The binder covers a largely nonpolar surface on its target, an IrrE N-terminal-like domain-containing protein from Clostridium. The surface is formed by β-strands and their adjoining loops, with several asparagines, a histidine and a glutamate supplying polar groups. All structures and effects on binding described here are computed by a predictive model, and none is measured.

Target sequence: MDNINIIVAKLINKYCTNDPFEIANEFGINTIMCPLGNIKGHYLIIANEKVFFINSDLSQIDKTIVCAAILGHTILYSDLTTFCLNLDFNKQIRQFIIELLDNIIL

The starting design is a 70-residue minibinder with four helices: MNKKEFQKRVDEIHKKYGNSEEAQLKVYELIYLLLKEAMEELAPDMSEEEIKKDPEKRKEIMDYIKQLMQ

A model of the two together, with the target as the first chain:
């Protein structure tokens, strides 16, 4: 058991929201929408800032899922340094997304 | 670089490299270029190290990029 449900429950309780954009804002993480073509999003550290670049061409639902994926990656794998080539939706990230977004996938 | 030029360069990268890992690296390099241009525009006399120590300047740069991409 990966304790992901416990991690997510603590996040929701602490910040009183399950909106990944609001949680990212509470972590001091900037989210920037920009046209990325076929790339869903990137997470990188720029000048000591954690920044989420999310493809502006995605639906609002997909933007929310991508934001949750990047947030999960940030929380579960906190040692990313500068570059994430591919936003990987591995088993743990998919579980994080499901647990966080169960009630806001509209 | 503005949003329209950024999108054009992203489109060119995908045309050349498809959905490959090379395309992802090239888009990352383009994002880094966007950041460097913003730092040169807003903090031409500051090193990256000085910018790292200045939260107000970092916020200014991020807000500029957000505005540019809207």

Each round edits the current lead, the best design so far, and is compared with it.

## Round 1: M62I

M62I, in helix 4, leaves predicted binding essentially unchanged. Methionine rests against target N30 and V51, whereas the shorter, branched isoleucine reaches only N30. The V51 contact appears dispensable here, and the starting design remains the current lead.

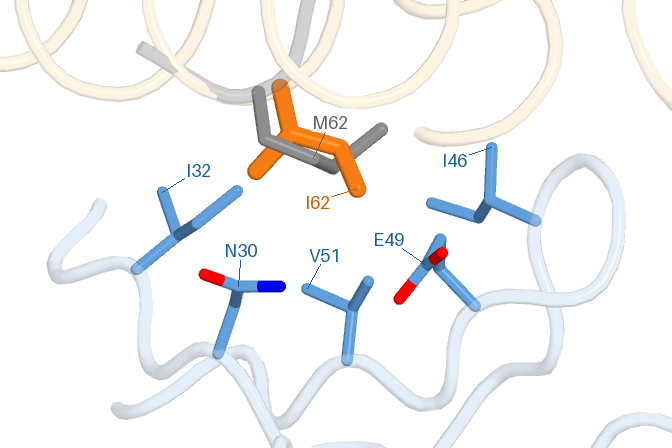
M62I is shown near target N30 and V51, with the old side chain in gray, the new one in orange and target residues in blue. The close-ups each come from a single predicted structure, whose polar contacts are dashed; the text counts only contacts that most of the models share.

## Round 2: Q24T, I31S, R58V

Q24T and I31S in helix 2, together with R58V in helix 4, are predicted to boost binding greatly. Binder T24 keeps the contact with target I39 but gives up L85 and N86. Binder V58 loses the arginine's contact with target A47 and its salt bridge to target E49. At position 31, serine still meets target F53, as isoleucine does, and adds a hydrogen bond to target H42.

A small hydroxyl group is a plausible partner for that histidine, although this round cannot separate the edits. All three are carried forward in the new lead.

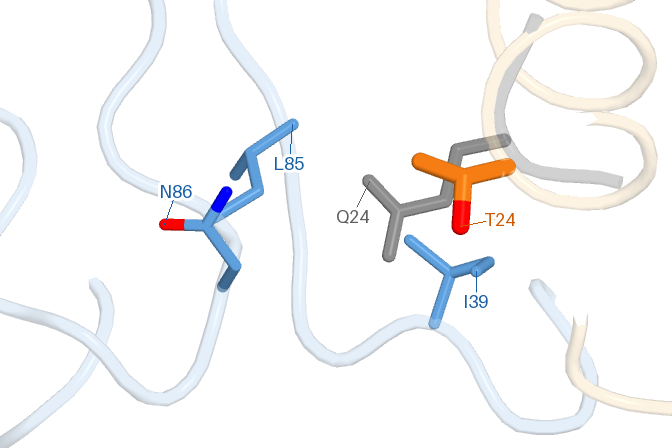
Q24T is shown with target I39, L85 and N86.

## Round 3: T24Q

Restoring glutamine with T24Q is computed to be about neutral. Both side chains touch target I39, and the longer glutamine also reaches target N86, to no evident benefit. Q24T is therefore unlikely to explain the gain in round 2. The current lead keeps T24.

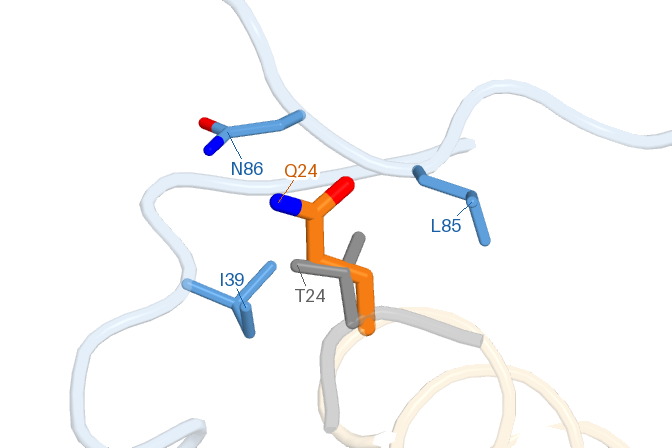
T24Q is shown beside target I39, L85 and N86.

## Round 4: V58R

With V58R, predicted binding is again unchanged. Valine has no stable target contact in this lead, while arginine restores the salt bridge to target E49. Such pairs often yield little because water solvates both charges well. V58 stays, and the two neutral reversals point indirectly to I31S as the main contributor in round 2.

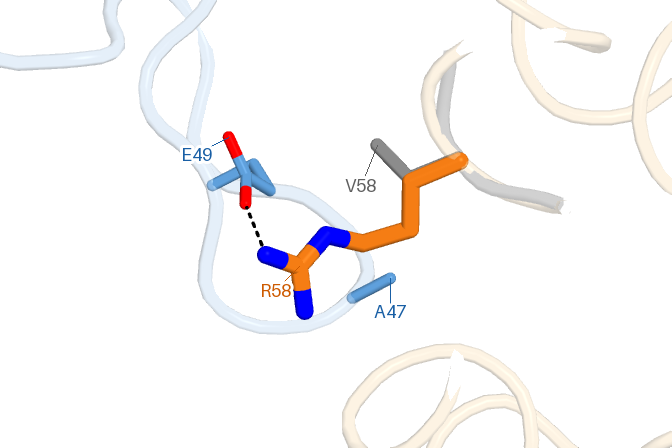
V58R is shown with target A47 and E49.

## Round 5: K66H

K66H, in helix 4, is expected neither to help nor to hurt. The lysine only grazes target N30, T31 and I32, and histidine makes no lasting contact, so there seems to be little to lose. The edit is not kept.

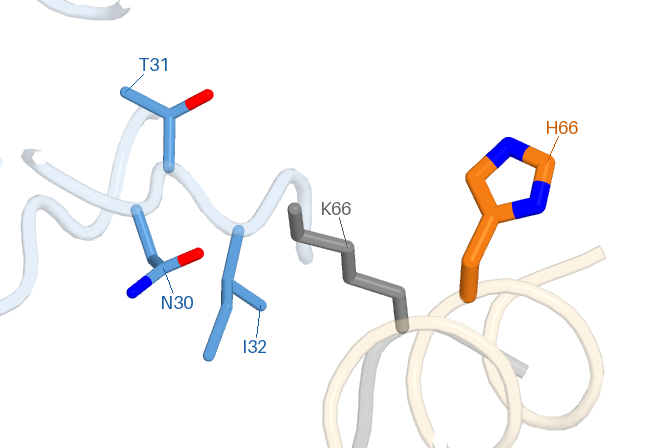
K66H is shown near target N30, T31 and I32.

## Round 6: L35P, K66E, M69S

The combination of L35P, K66E and M69S is predicted to diminish binding sharply and is dropped. In the current lead, binder L35 in helix 2 lies against target L44, I46 and F53, while binder M69 in helix 4 covers target C34. The variant cannot be placed reliably on the target, so its contacts are unknown. Proline may distort the helix, serine offers less nonpolar surface and glutamate reverses a charge, and any of these could contribute.

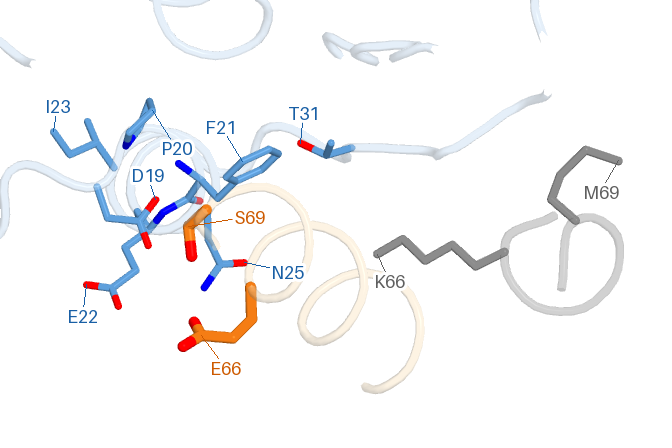
M69S and K66E are shown with the variant laid onto the lead's pose, with target residues including D19, F21, E22 and T31.

## Round 7: H14Y, Y28F, V58T

H14Y, Y28F and V58T together leave predicted binding about level. In helix 1, tyrosine preserves the histidine's hydrogen bond to the backbone of target N38. In helix 2, phenylalanine stays against target H42 but exchanges L44 and F83 for L85. Neither residue at position 58 engages the target steadily. The similar side chains seem to do similar work, and the current lead is retained.

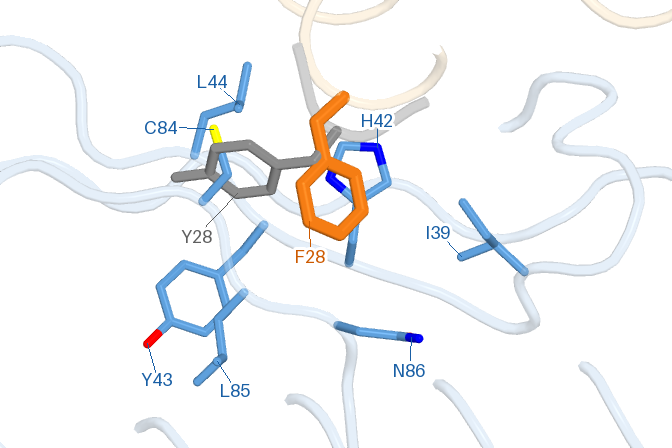
Y28F is shown among target H42, L44, L85 and their neighbors.

## Round 8: V27N

V27N, in helix 2, is computed to be strongly unfavorable. Valine nestles against the nonpolar target residues L36 and I39. Asparagine still touches I39 but replaces the packing against L36 with a hydrogen bond to its backbone. That bond probably fails to repay the cost of stripping water from an amide in hydrophobic surroundings. This single edit shows that position 27 matters, and V27 stays.

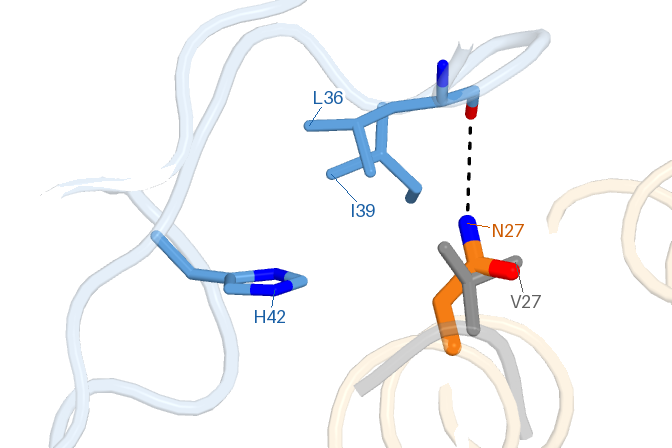
V27N is shown with target L36, I39 and H42.

## Round 9: H14S, N19A, E48M

Predicted binding is greatly reduced by H14S, N19A and E48M, which are discarded. In the current lead, binder H14 and the loop residue N19 both form hydrogen bonds with target N38, while binder E48 in helix 3 only brushes target I46 and A47. No dependable bound arrangement emerges for the variant. Removing both partners of N38 is a plausible cause, although E48M cannot be excluded.

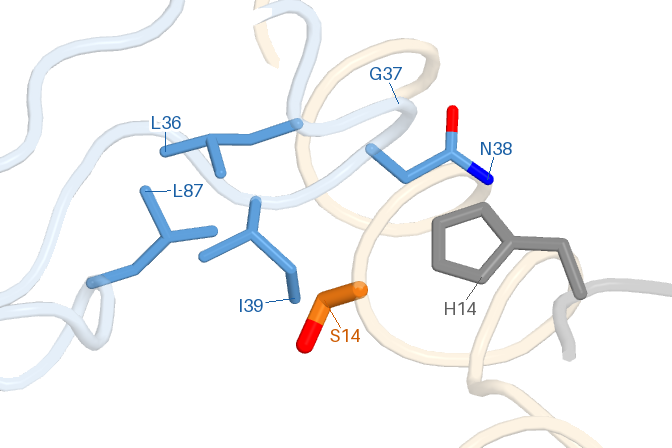
H14S is shown near target G37, N38 and I39, with the variant laid onto the lead's pose.

## Round 10: L33E

L33E has no appreciable effect on predicted binding. Although the position lies in helix 2, neither leucine nor glutamate makes a consistent target contact, which probably explains why a charge is tolerated. The current lead keeps L33.

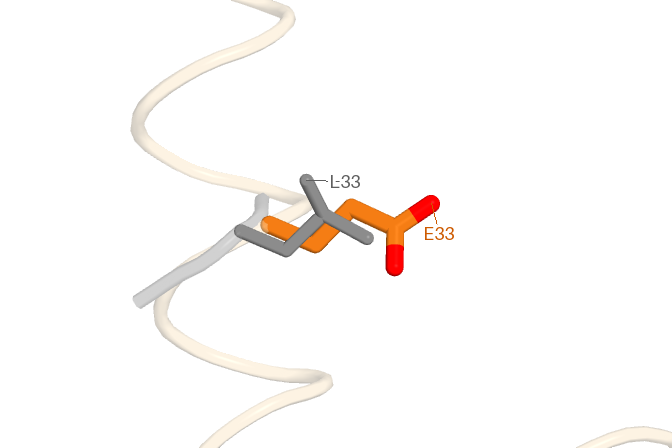
L33E is shown, with no target residue close enough to be drawn.

## Round 11: F6V, N19T, E48W

F6V, N19T and E48W together are expected to hurt binding. In the current lead, F6 of helix 1 spans target C34, P35 and L36. The variant sits differently, with its V6 against target I97, I98 and L101. Binder T19 lacks the hydrogen bond to target N38, and binder W48 leans on target I46. Losing the aromatic ring and the loop bond may release the original placement, but the rearrangement obscures each edit's role. None is kept.

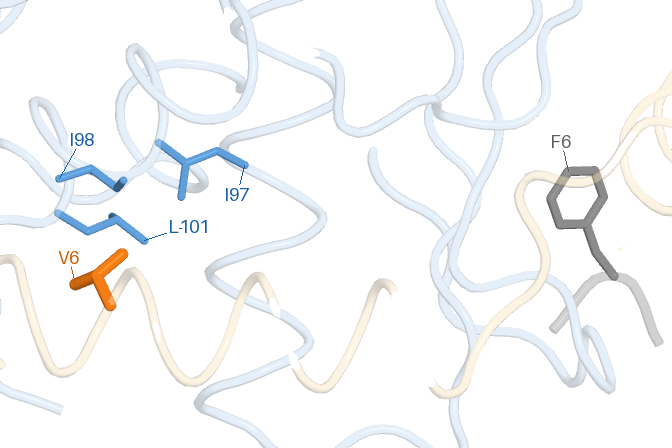
F6V is shown with target I97, I98 and L101, with the old binder laid onto the new pose.

## Round 12: E22K, S31I, M62I

The variant carrying E22K, S31I and M62I is far inferior by the score and is set aside. Position 22 in helix 2 has no stable target contact with either charge, and binder I62 keeps the methionine's contacts with target N30 and V51. Binder I31 touches target L36, H42 and F53 but cannot form the serine's hydrogen bond to H42. Since M62I alone is neutral in round 1, S31I is the likeliest cause, though it is not tested alone.

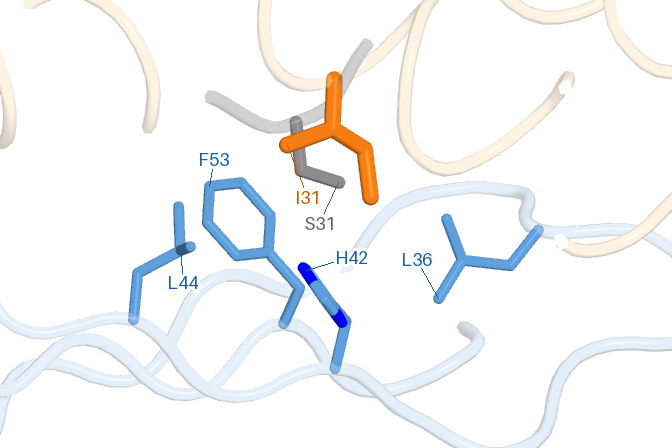
S31I is shown among target L36, H42, L44 and F53.

## Round 13: Y32K, V58R, M69L

Y32K, V58R and M69L are predicted to diminish binding substantially. Binder Y32 in helix 2 lies across target L44 and I46, which lysine scarcely reaches. Binder L69 preserves the contact with target C34, and R58 regains the salt bridge that makes no difference in round 4. The lost aromatic cover over two nonpolar strand residues is the most natural explanation, although M69L may contribute. The current lead stands.

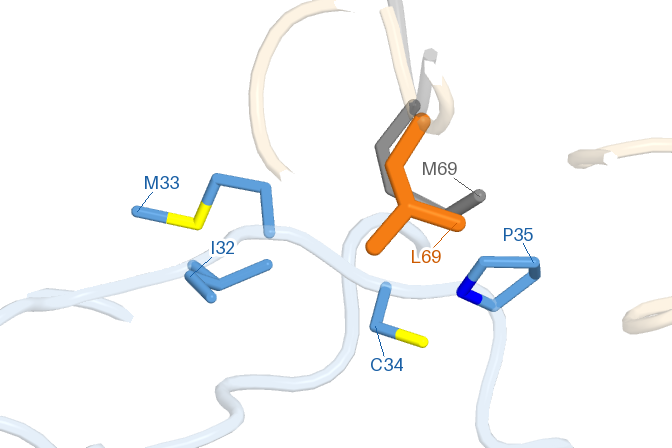
M69L is shown with target I32, M33, C34 and P35.

## Round 14: I65V

I65V, in helix 4, is predicted to boost binding. Valine is one carbon smaller and keeps the contact with target I32, while the neighboring binder K66 gains a hydrogen bond to target N30. The smaller side chain may let the helix settle more comfortably, but the contacts do not establish this. The variant becomes the current lead.

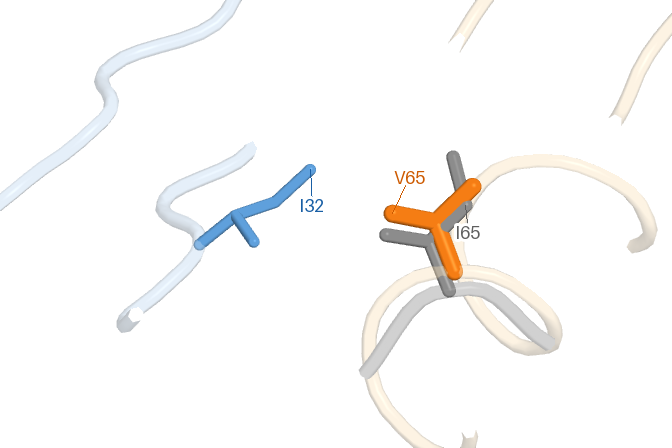
I65V is shown beside target I32.

## Round 15: F6Y

Predicted binding is unchanged by F6Y. Tyrosine covers the same target residues as phenylalanine, C34, P35 and L36, which suggests that the ring does the work and the hydroxyl adds little. F6 is retained.

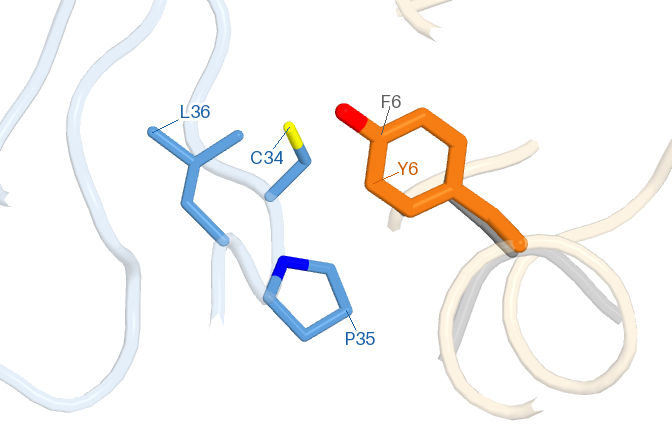
F6Y is shown with target C34, P35 and L36.

## Round 16: S31W, Y32M, E48Y

Taken together, S31W, Y32M and E48Y are computed to be highly unfavorable. In the current lead, S31 bonds to target H42, Y32 covers target L44 and I46, and E48 now bonds to the backbone of target A47. The variant's placement is too uncertain to assign contacts. Tryptophan may be too bulky for the serine's site, but the other edits also alter interface residues. All three are dropped.

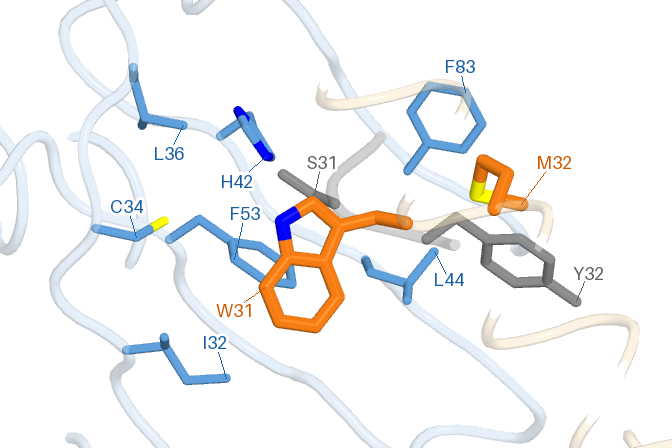
S31W and Y32M are shown with target residues including L36, H42, L44 and F53.

## Round 17: S47T

S47T is computed to be neutral. The position lies in a binder loop, where neither serine nor the slightly larger threonine holds a target contact. The edit is not carried forward.

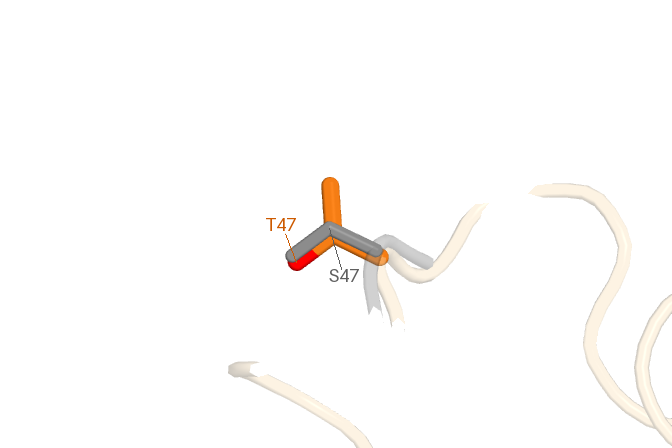
S47T is shown, with no target residue near enough to appear.

## Round 18: V10N, V27A, E48Q

With V10N, V27A and E48Q, predicted binding is reduced. Binder N10 in helix 1 keeps the valine's contact with target L36 and adds a hydrogen bond to the backbone of target P35. Binder Q48 preserves the bond to target A47. Alanine at position 27, however, loses target L36 and only skims I39 and H42, and binder H14 loses its bond to target N38. Poorer packing at position 27 would agree with round 8, though the edits are not separated. The current lead is kept.

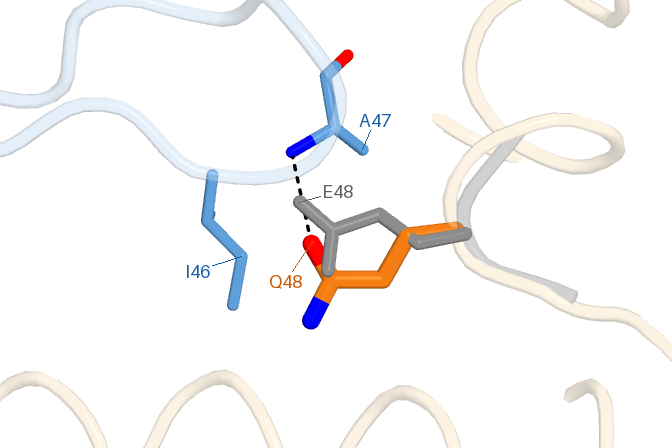
E48Q is shown beside target I46 and A47.

## Round 19: K36I, K66E, M69R

K36I, K66E and M69R are expected to hurt binding severely and are not adopted. In the current lead, K36 of helix 2 touches target I46, K66 bonds to target N30, and M69 rests on target C34. The variant has no trustworthy bound structure, so contacts cannot explain the result. As in round 6, a charge reversal at position 66 accompanies a polar replacement at 69, hinting that the end of helix 4 is sensitive.

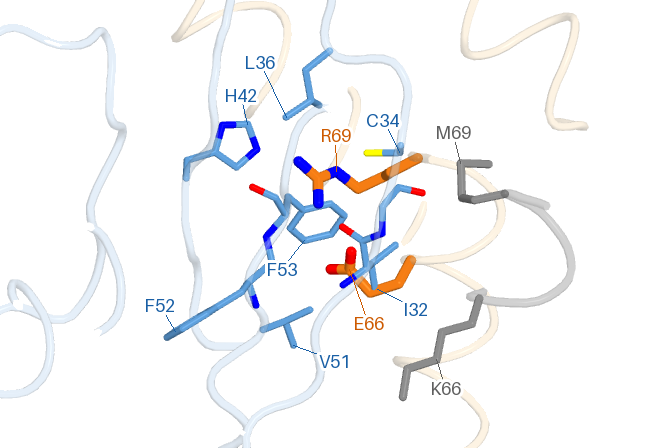
K66E and M69R are shown with the variant laid onto the lead's pose, with target residues including I32, C34 and F53.

## The best design

The lead from round 14 is the best overall. It carries Q24T, I31S, R58V and I65V, has a confidently predicted interface and is far superior to the start by the score.

Final sequence: MNKKEFQKRVDEIHKKYGNSEEATLKVYELSYLLLKEAMEELAPDMSEEEIKKDPEKVKEIMDYVKQLMQ

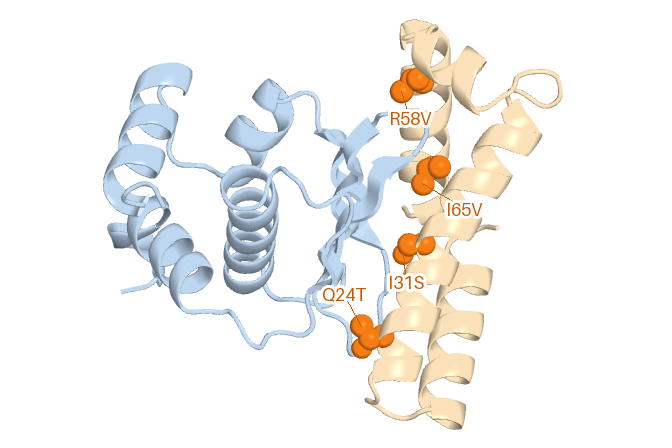
The final complex is shown with the target in pale blue, the binder in pale orange and the side chains that differ from the start as orange spheres.

## What the target wants

The predictions favor a mostly nonpolar face on binder helix 2. Its best-supported feature is valine at position 27, against target L36 and I39. Combined edits also suggest a small hydrogen-bonding residue at 31 for target H42, an aromatic ring at 32 over target L44 and I46, and leucine at 35 against the strands.

Around this core, the favored binders have an aromatic residue at position 6 over target C34 to L36, and hydrogen-bonding side chains at 14 and 19 for target N38. In helix 4, valine is preferred to isoleucine at 65, against target I32, and the best designs retain methionine at 69. Binder positions 24, 33, 47, 58 and 62 tolerate the single edits tried, and a salt bridge to target E49 brings no predicted gain.

The predictions argue most directly against asparagine at position 27, even though it adds a hydrogen bond. With less certainty, they disfavor bulky residues at 31, lysine at 32, proline within helix 2, removal of both partners of target N38, and glutamate at 66 combined with a polar residue at 69.